Q: The target is the divalent cation tolerance protein from Actinomycetota.

Target sequence: MTEPNAEELACVEVVITAESADWLAGFTRSLVDDRLVACGHTITPLRAIYRWEGKVYDETQARVGLHTRASLVPQIVARADRDHADDVPCVIALPISDGHPAYLRWVYQETACPEA

Starting antibody Fv: VH: EVQLVQSGAEVKKPGSSVKVSCKASGGNFRQSLISWVRQAPGQGLEWMGGIILLYEMTNYAQKFQGRVTITADESTSTAYMELSSLRSEDTAVYYCARMSIDVLDNSPTSWGQGTLVTVSS VL: NFMLTQPHSVSESPGKTVTISCTRSSGSIGRYYVYWYQQRPGSAPTTVIYRNSNRPSGVPDRFSGSIDSSSNSASLTISGLKTEDEADYYCQSRVNDNIIYVFGGGTKLTVL

Nothing here is measured: the structures and all effects on binding are a model's predictions.

With each chain numbered sequentially, what does the first trial, VH S32V+V103I with VL I99L+Y101V, do?

A: It is predicted to bind far worse. In the starting design, VH Val103 rests on target Pro95, VL Ile99 on target Leu9 and Tyr108, and VL Tyr101 hydrogen-bonds to target Glu7, while VH Ser32 has no steady partner. Valine cannot make that tyrosine's bond, but the variant has no reliable pose, so the cause is uncertain. The starting design remains the parent sequence.

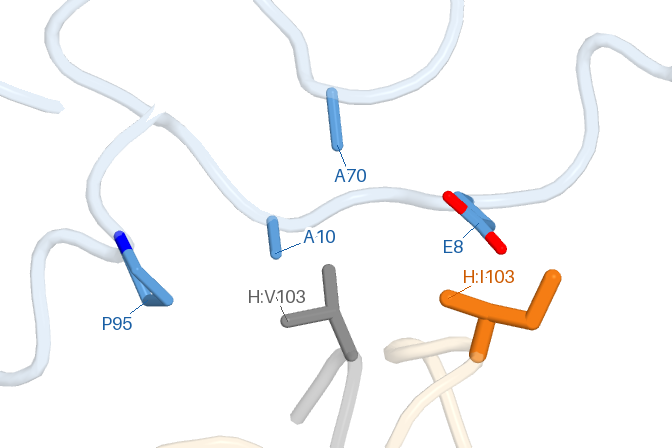
VH V103I overlaid on the parent pose near target Ala10, Ala70 and Pro95, with the old side chain gray, the new orange and target residues blue. These views use one predicted model apiece and draw its polar contacts as dashes; the text follows the consensus of the predictions, so the two can differ.

Q: What about VH L54G+Y55I with VL Y32T+D97E?

A: Predicted binding is much worse, and the model cannot place the variant confidently. In the parent sequence, VH Tyr55 hydrogen-bonds to the backbone of target Leu9 and lies against Cys11, Leu104 and Arg105, while VH Leu54 meets target Asp98 and Leu104. VL Tyr32 touches target Ala6 and Glu7, and VL Asp97 forms a salt bridge with target Arg69. Disturbing any of these could matter.

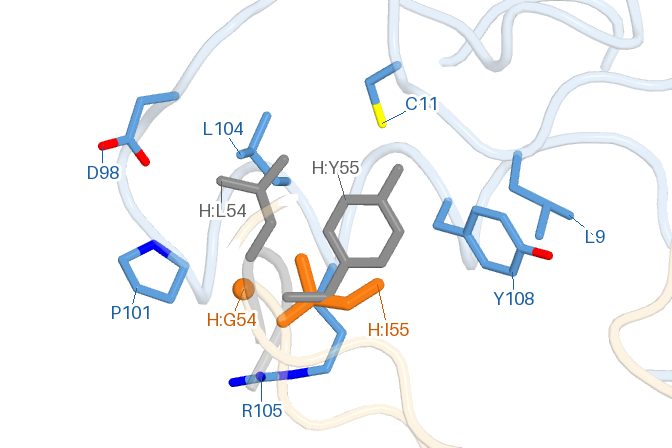
VH L54G+Y55I beside target Leu9, Asp98, Leu104 and Arg105.

Q: And VH Y55V with VL S28H+R31N?

A: This too is predicted to bind far worse, with no trustworthy pose. Valine lacks the reach and hydroxyl of VH Tyr55. The swaps also replace VL Ser28, which hydrogen-bonds to target Glu3, and VL Arg31, which bonds to the backbone of target Cys113 and Pro114.

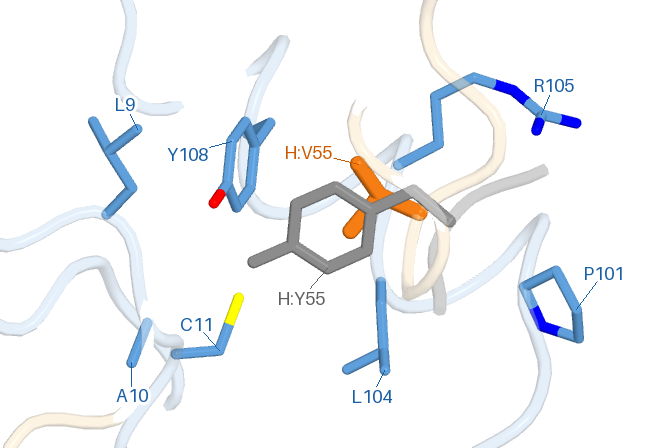
VH Y55V among target Leu9, Cys11, Leu104 and Arg105.

Q: How does VH V103L with VL Y33S fare?

A: It is predicted to bind better and becomes the parent sequence. VH Leu103 keeps valine's contact with target Pro95 and also reaches Glu7, Ala10 and Ala70, suggesting that the longer side chain fills a largely nonpolar hollow. Where VL Tyr33 leaned on target Asn5 and Glu7, the small serine hydrogen-bonds to target Glu8 and the Asn5 backbone. Elsewhere, VH Leu33 and Ile52 gain contact with target Leu9, while VL Arg31 and Tyr32 leave target Ala6. Either swap, or both, could bring the gain.

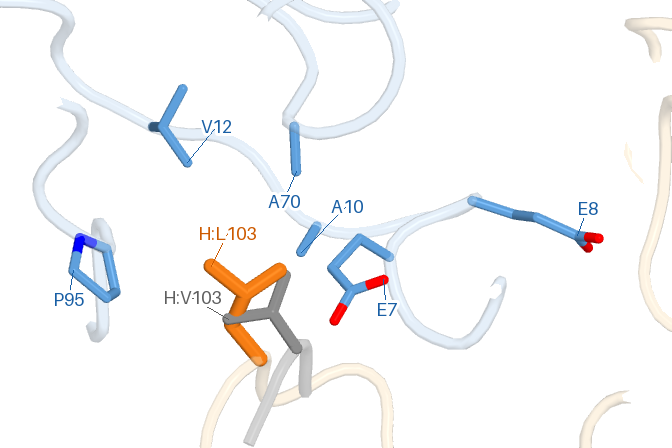
VH V103L with target Glu7, Ala10, Ala70 and Pro95.

Q: What comes of VH E56D with VL R51V?

A: Predicted binding is about the same, so neither is kept. VH Asp56 trades glutamate's contact with target Pro101 for a salt bridge to Arg105. VL Val51 touches target Glu3 and Asn5 instead of Ala6, and VH Ile52 loses target Leu9. The gains and losses may simply cancel.

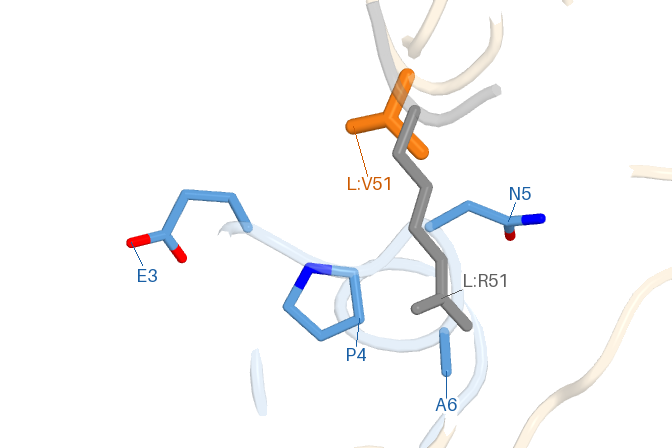
VL R51V near target Glu3, Pro4, Asn5 and Ala6.

Q: And VH L54M+M99L with VL R51S?

A: The model predicts better binding, and all three swaps carry forward. Flexible VH Met54 retains leucine's contacts with target Asp98 and Leu104 and adds Ser97. VH Leu99 meets target Asn5, where methionine had no steady partner, and VL Ser51 sits against target Pro4 rather than Ala6. A closer fit to the target's N-terminal loop may help, although a few contacts elsewhere disappear and no swap is tested alone.

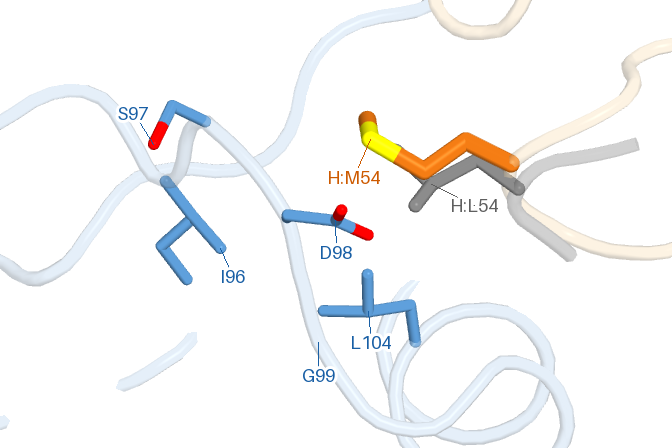
VH L54M beside target Ser97, Asp98 and Leu104.

Q: What does VH I101M with VL R31F+Y32K+D97M do?

A: It is predicted to bind far worse and finds no dependable pose. In the parent sequence, VH Ile101 touches target Leu9, VL Arg31 touches target Cys113, and VL Tyr32 only grazes target Glu8. Uncharged methionine cannot keep the salt bridge from VL Asp97 to target Arg69, one plausible cost among several.

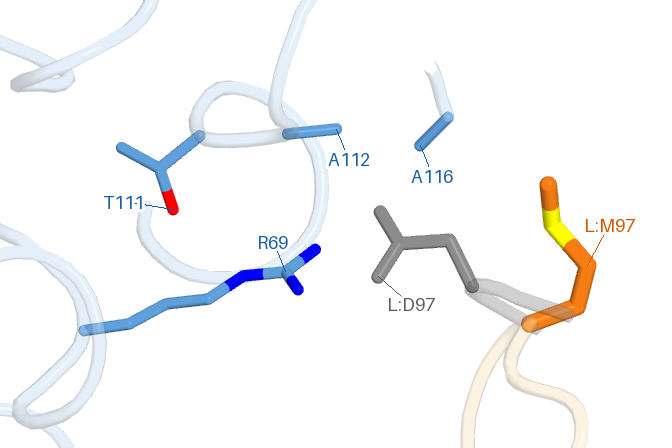
VL D97M overlaid on the parent pose near target Arg69 and Ala112.

Q: How about VH M54N+Y55Q+N106L with VL Y32K?

A: Much worse binding is predicted, and the new contacts cannot be read with confidence. VH Met54 and Tyr55 both cover target Leu104, and polar amides probably suit that surface poorly. The swaps at VH Asn106, which touches target Met1, and at VL Tyr32 may contribute too.

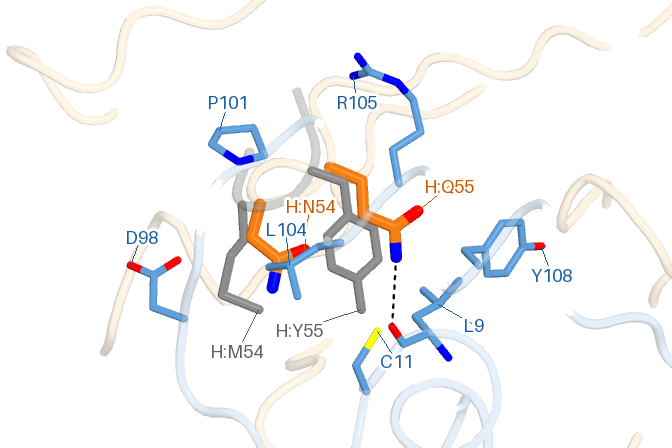
VH M54N+Y55Q with target Cys11, Asp98, Leu104 and Tyr108.

Q: What happens with VH L103H and VL Y32W?

A: The pair is predicted to bind worse. VH His103 keeps target Ala10 and Ala70 but loses leucine's contacts with Ala6, Glu7 and Pro95, so a flat, polar ring seems a poorer fit for the hollow. VL Trp32 reaches target Cys113, where tyrosine only brushed Glu8, but that does not rescue the pair.

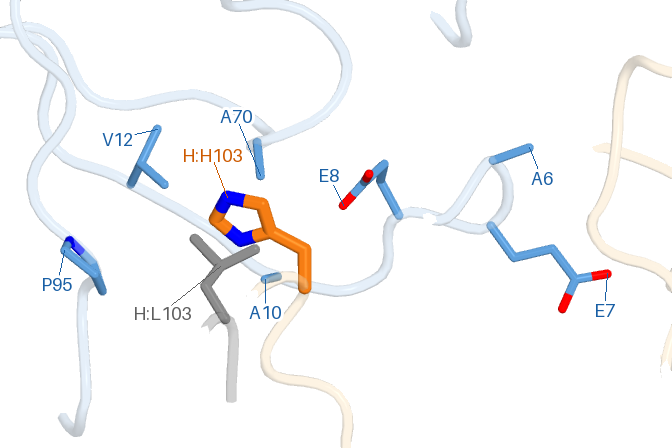
VH L103H among target Glu7, Ala10, Ala70 and Pro95.

Q: And VH M54I+Y55W with VL D97Y?

A: Predicted binding is far worse, with no convincing pose. Tryptophan is aromatic but bulkier than VH Tyr55, and lacks the hydroxyl that bonds to the backbone of target Leu9 and Cys11. VH Ile54 puts a branched side chain where methionine lay on target Ser97 and Asp98, and VL Tyr97 removes the charge facing target Arg69. Their effects cannot be separated.

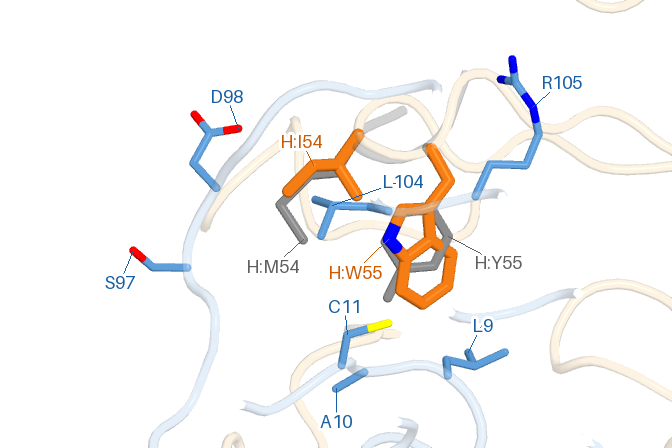
VH M54I+Y55W overlaid on the parent pose near target Leu9, Cys11, Asp98 and Leu104.

Q: What about VH M57L+P108G with VL Y32F+R94K?

A: This variant is predicted to bind better and becomes the parent sequence. VH Leu57 stays on target Arg105 and exchanges Gln109 for Tyr108. VL Lys94 keeps arginine's hydrogen bond to target Tyr108 and adds contact with Glu8, though it remains near the like-charged target Arg69. VL Phe32 still only skims target Glu8, and VH Gly108, like the proline, has no steady contact.

Meanwhile, the backbones of VH Ser100, Asp102 and Leu103 gain hydrogen bonds to target Asn5, and VL Ile99 loses target Leu9. Glycine may let the VH loop settle differently, but the credit belongs to the swaps as a group.

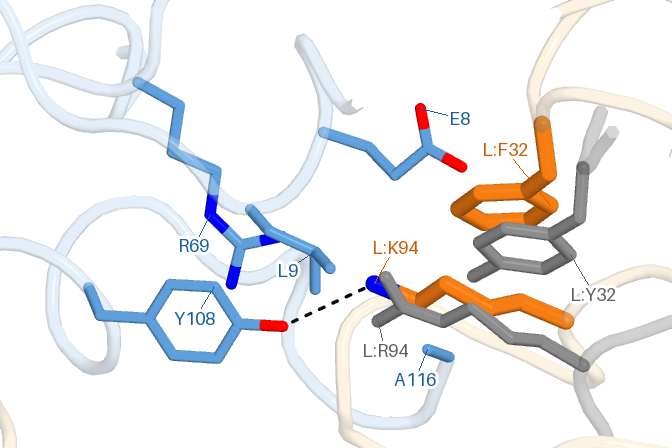
VL Y32F+R94K near target Glu8, Arg69 and Tyr108.

Q: How does VH L103T with VL S33N+N54G+D97Q do?

A: It is predicted to bind far worse. The shorter VH Thr103 hardly reaches the hollow that leucine filled, and its loop's backbone bonds to target Asn5 vanish. VL Gly54 gives up asparagine's contacts with target Thr2 and Glu3. VL Gln97 keeps the hydrogen bonds but loses the salt bridge to target Arg69. VL Asn33 still bonds to target Glu8, making it the least likely culprit.

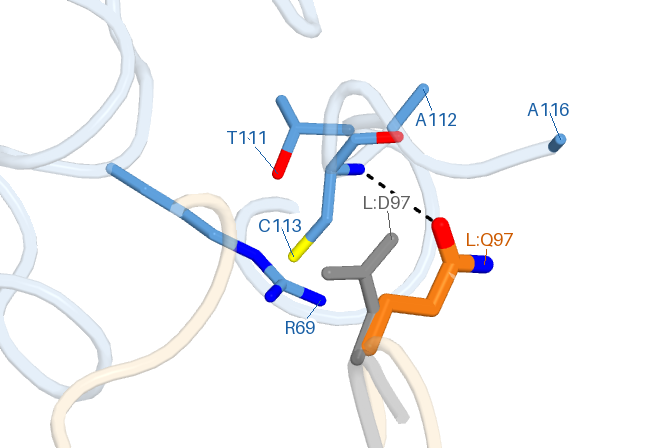
VL D97Q beside target Arg69, Ala112 and Cys113.

Q: And VH Y55G with VL S53K+K94E+N96G?

A: The prediction is far worse binding, without a reliable pose. Glycine strips away the side chains of VH Tyr55 and of VL Asn96, which touches target Ala116. VL Glu94 might suit target Arg69 but could repel target Glu8. VL Ser53 has only a glancing contact with target Glu3 to lose.

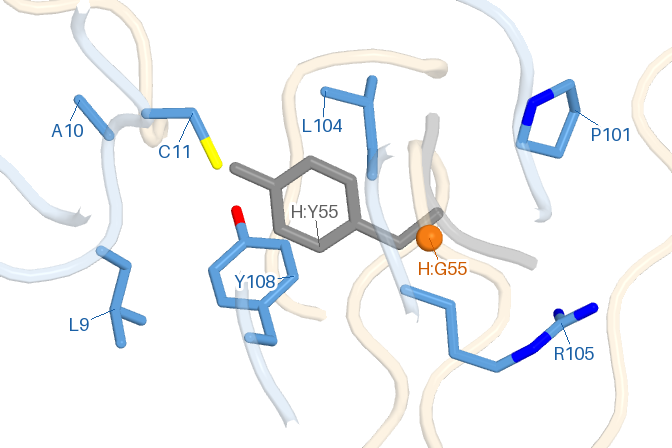
VH Y55G with target Leu9, Cys11, Leu104 and Tyr108.

Q: What does VH Y55L+L57M do?

A: It is predicted to bind much worse. VH Leu55 still lies against target Leu104, Arg105 and Tyr108, but loses contact with Cys11 and the hydrogen bonds to the Leu9 and Cys11 backbone. VH Met57 loses target Tyr108, and the VH backbone bonds to target Asn5 go too. Since earlier parent sequences tolerate VH Met57, losing the tyrosine is the likelier cause, suggesting that nonpolar bulk is not enough there.

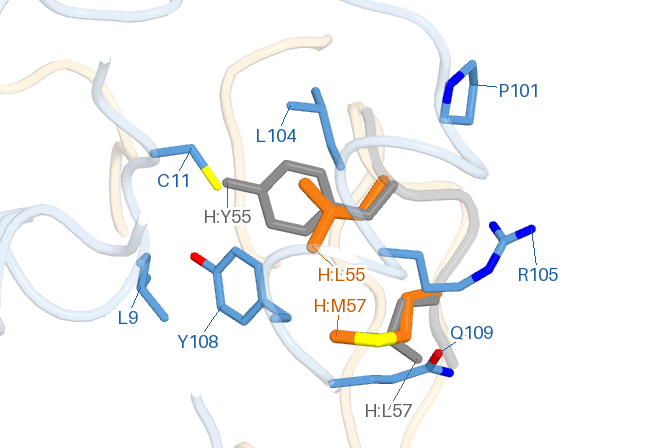
VH Y55L+L57M near target Leu9, Cys11, Arg105 and Tyr108.

Q: Which design is best overall?

A: The one from the eleventh trial, carrying VH L54M+M57L+M99L+V103L+P108G and VL Y32F+Y33S+R51S+R94K. It is predicted to bind far better than the start, with a confidently modelled interface.

Its sequence: VH: EVQLVQSGAEVKKPGSSVKVSCKASGGNFRQSLISWVRQAPGQGLEWMGGIILMYELTNYAQKFQGRVTITADESTSTAYMELSSLRSEDTAVYYCARLSIDLLDNSGTSWGQGTLVTVSS VL: NFMLTQPHSVSESPGKTVTISCTRSSGSIGRFSVYWYQQRPGSAPTTVIYSNSNRPSGVPDRFSGSIDSSSNSASLTISGLKTEDEADYYCQSKVNDNIIYVFGGGTKLTVL

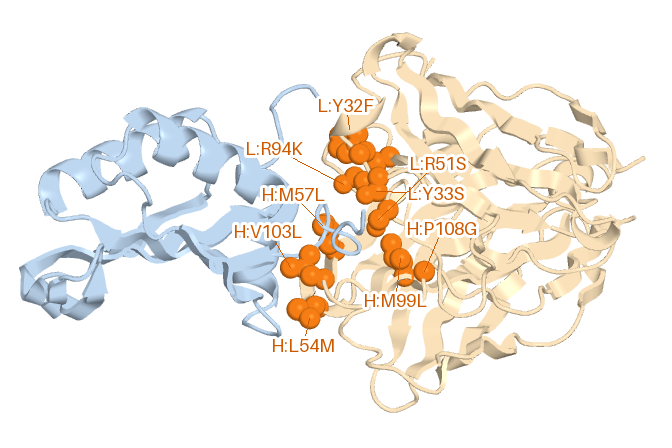
The whole final complex, with the target pale blue, the binder pale orange and side chains that differ from the start as orange spheres.

Q: What does this target want from a binder?

A: The predictions favor tyrosine at VH 55, its ring against the helix bearing target Leu104, Arg105 and Tyr108 and its hydroxyl reaching the Leu9 and Cys11 backbone, flanked by nonpolar VH Met54 and Leu57. They favor leucine at VH 103 for the hollow between target Ala10, Ala70 and Pro95. Small polar residues such as VL Ser33 and Ser51 suit the target's N-terminal loop, as do VH backbone bonds to target Asn5. Opposite charges pair VL Asp97 with target Arg69 and VH Arg30 with target Asp98.

They disfavor designs that replace VH Tyr55 or VL Asp97, or put a polar side chain at VH 103, though each of these warnings is inferred from swaps made in combination.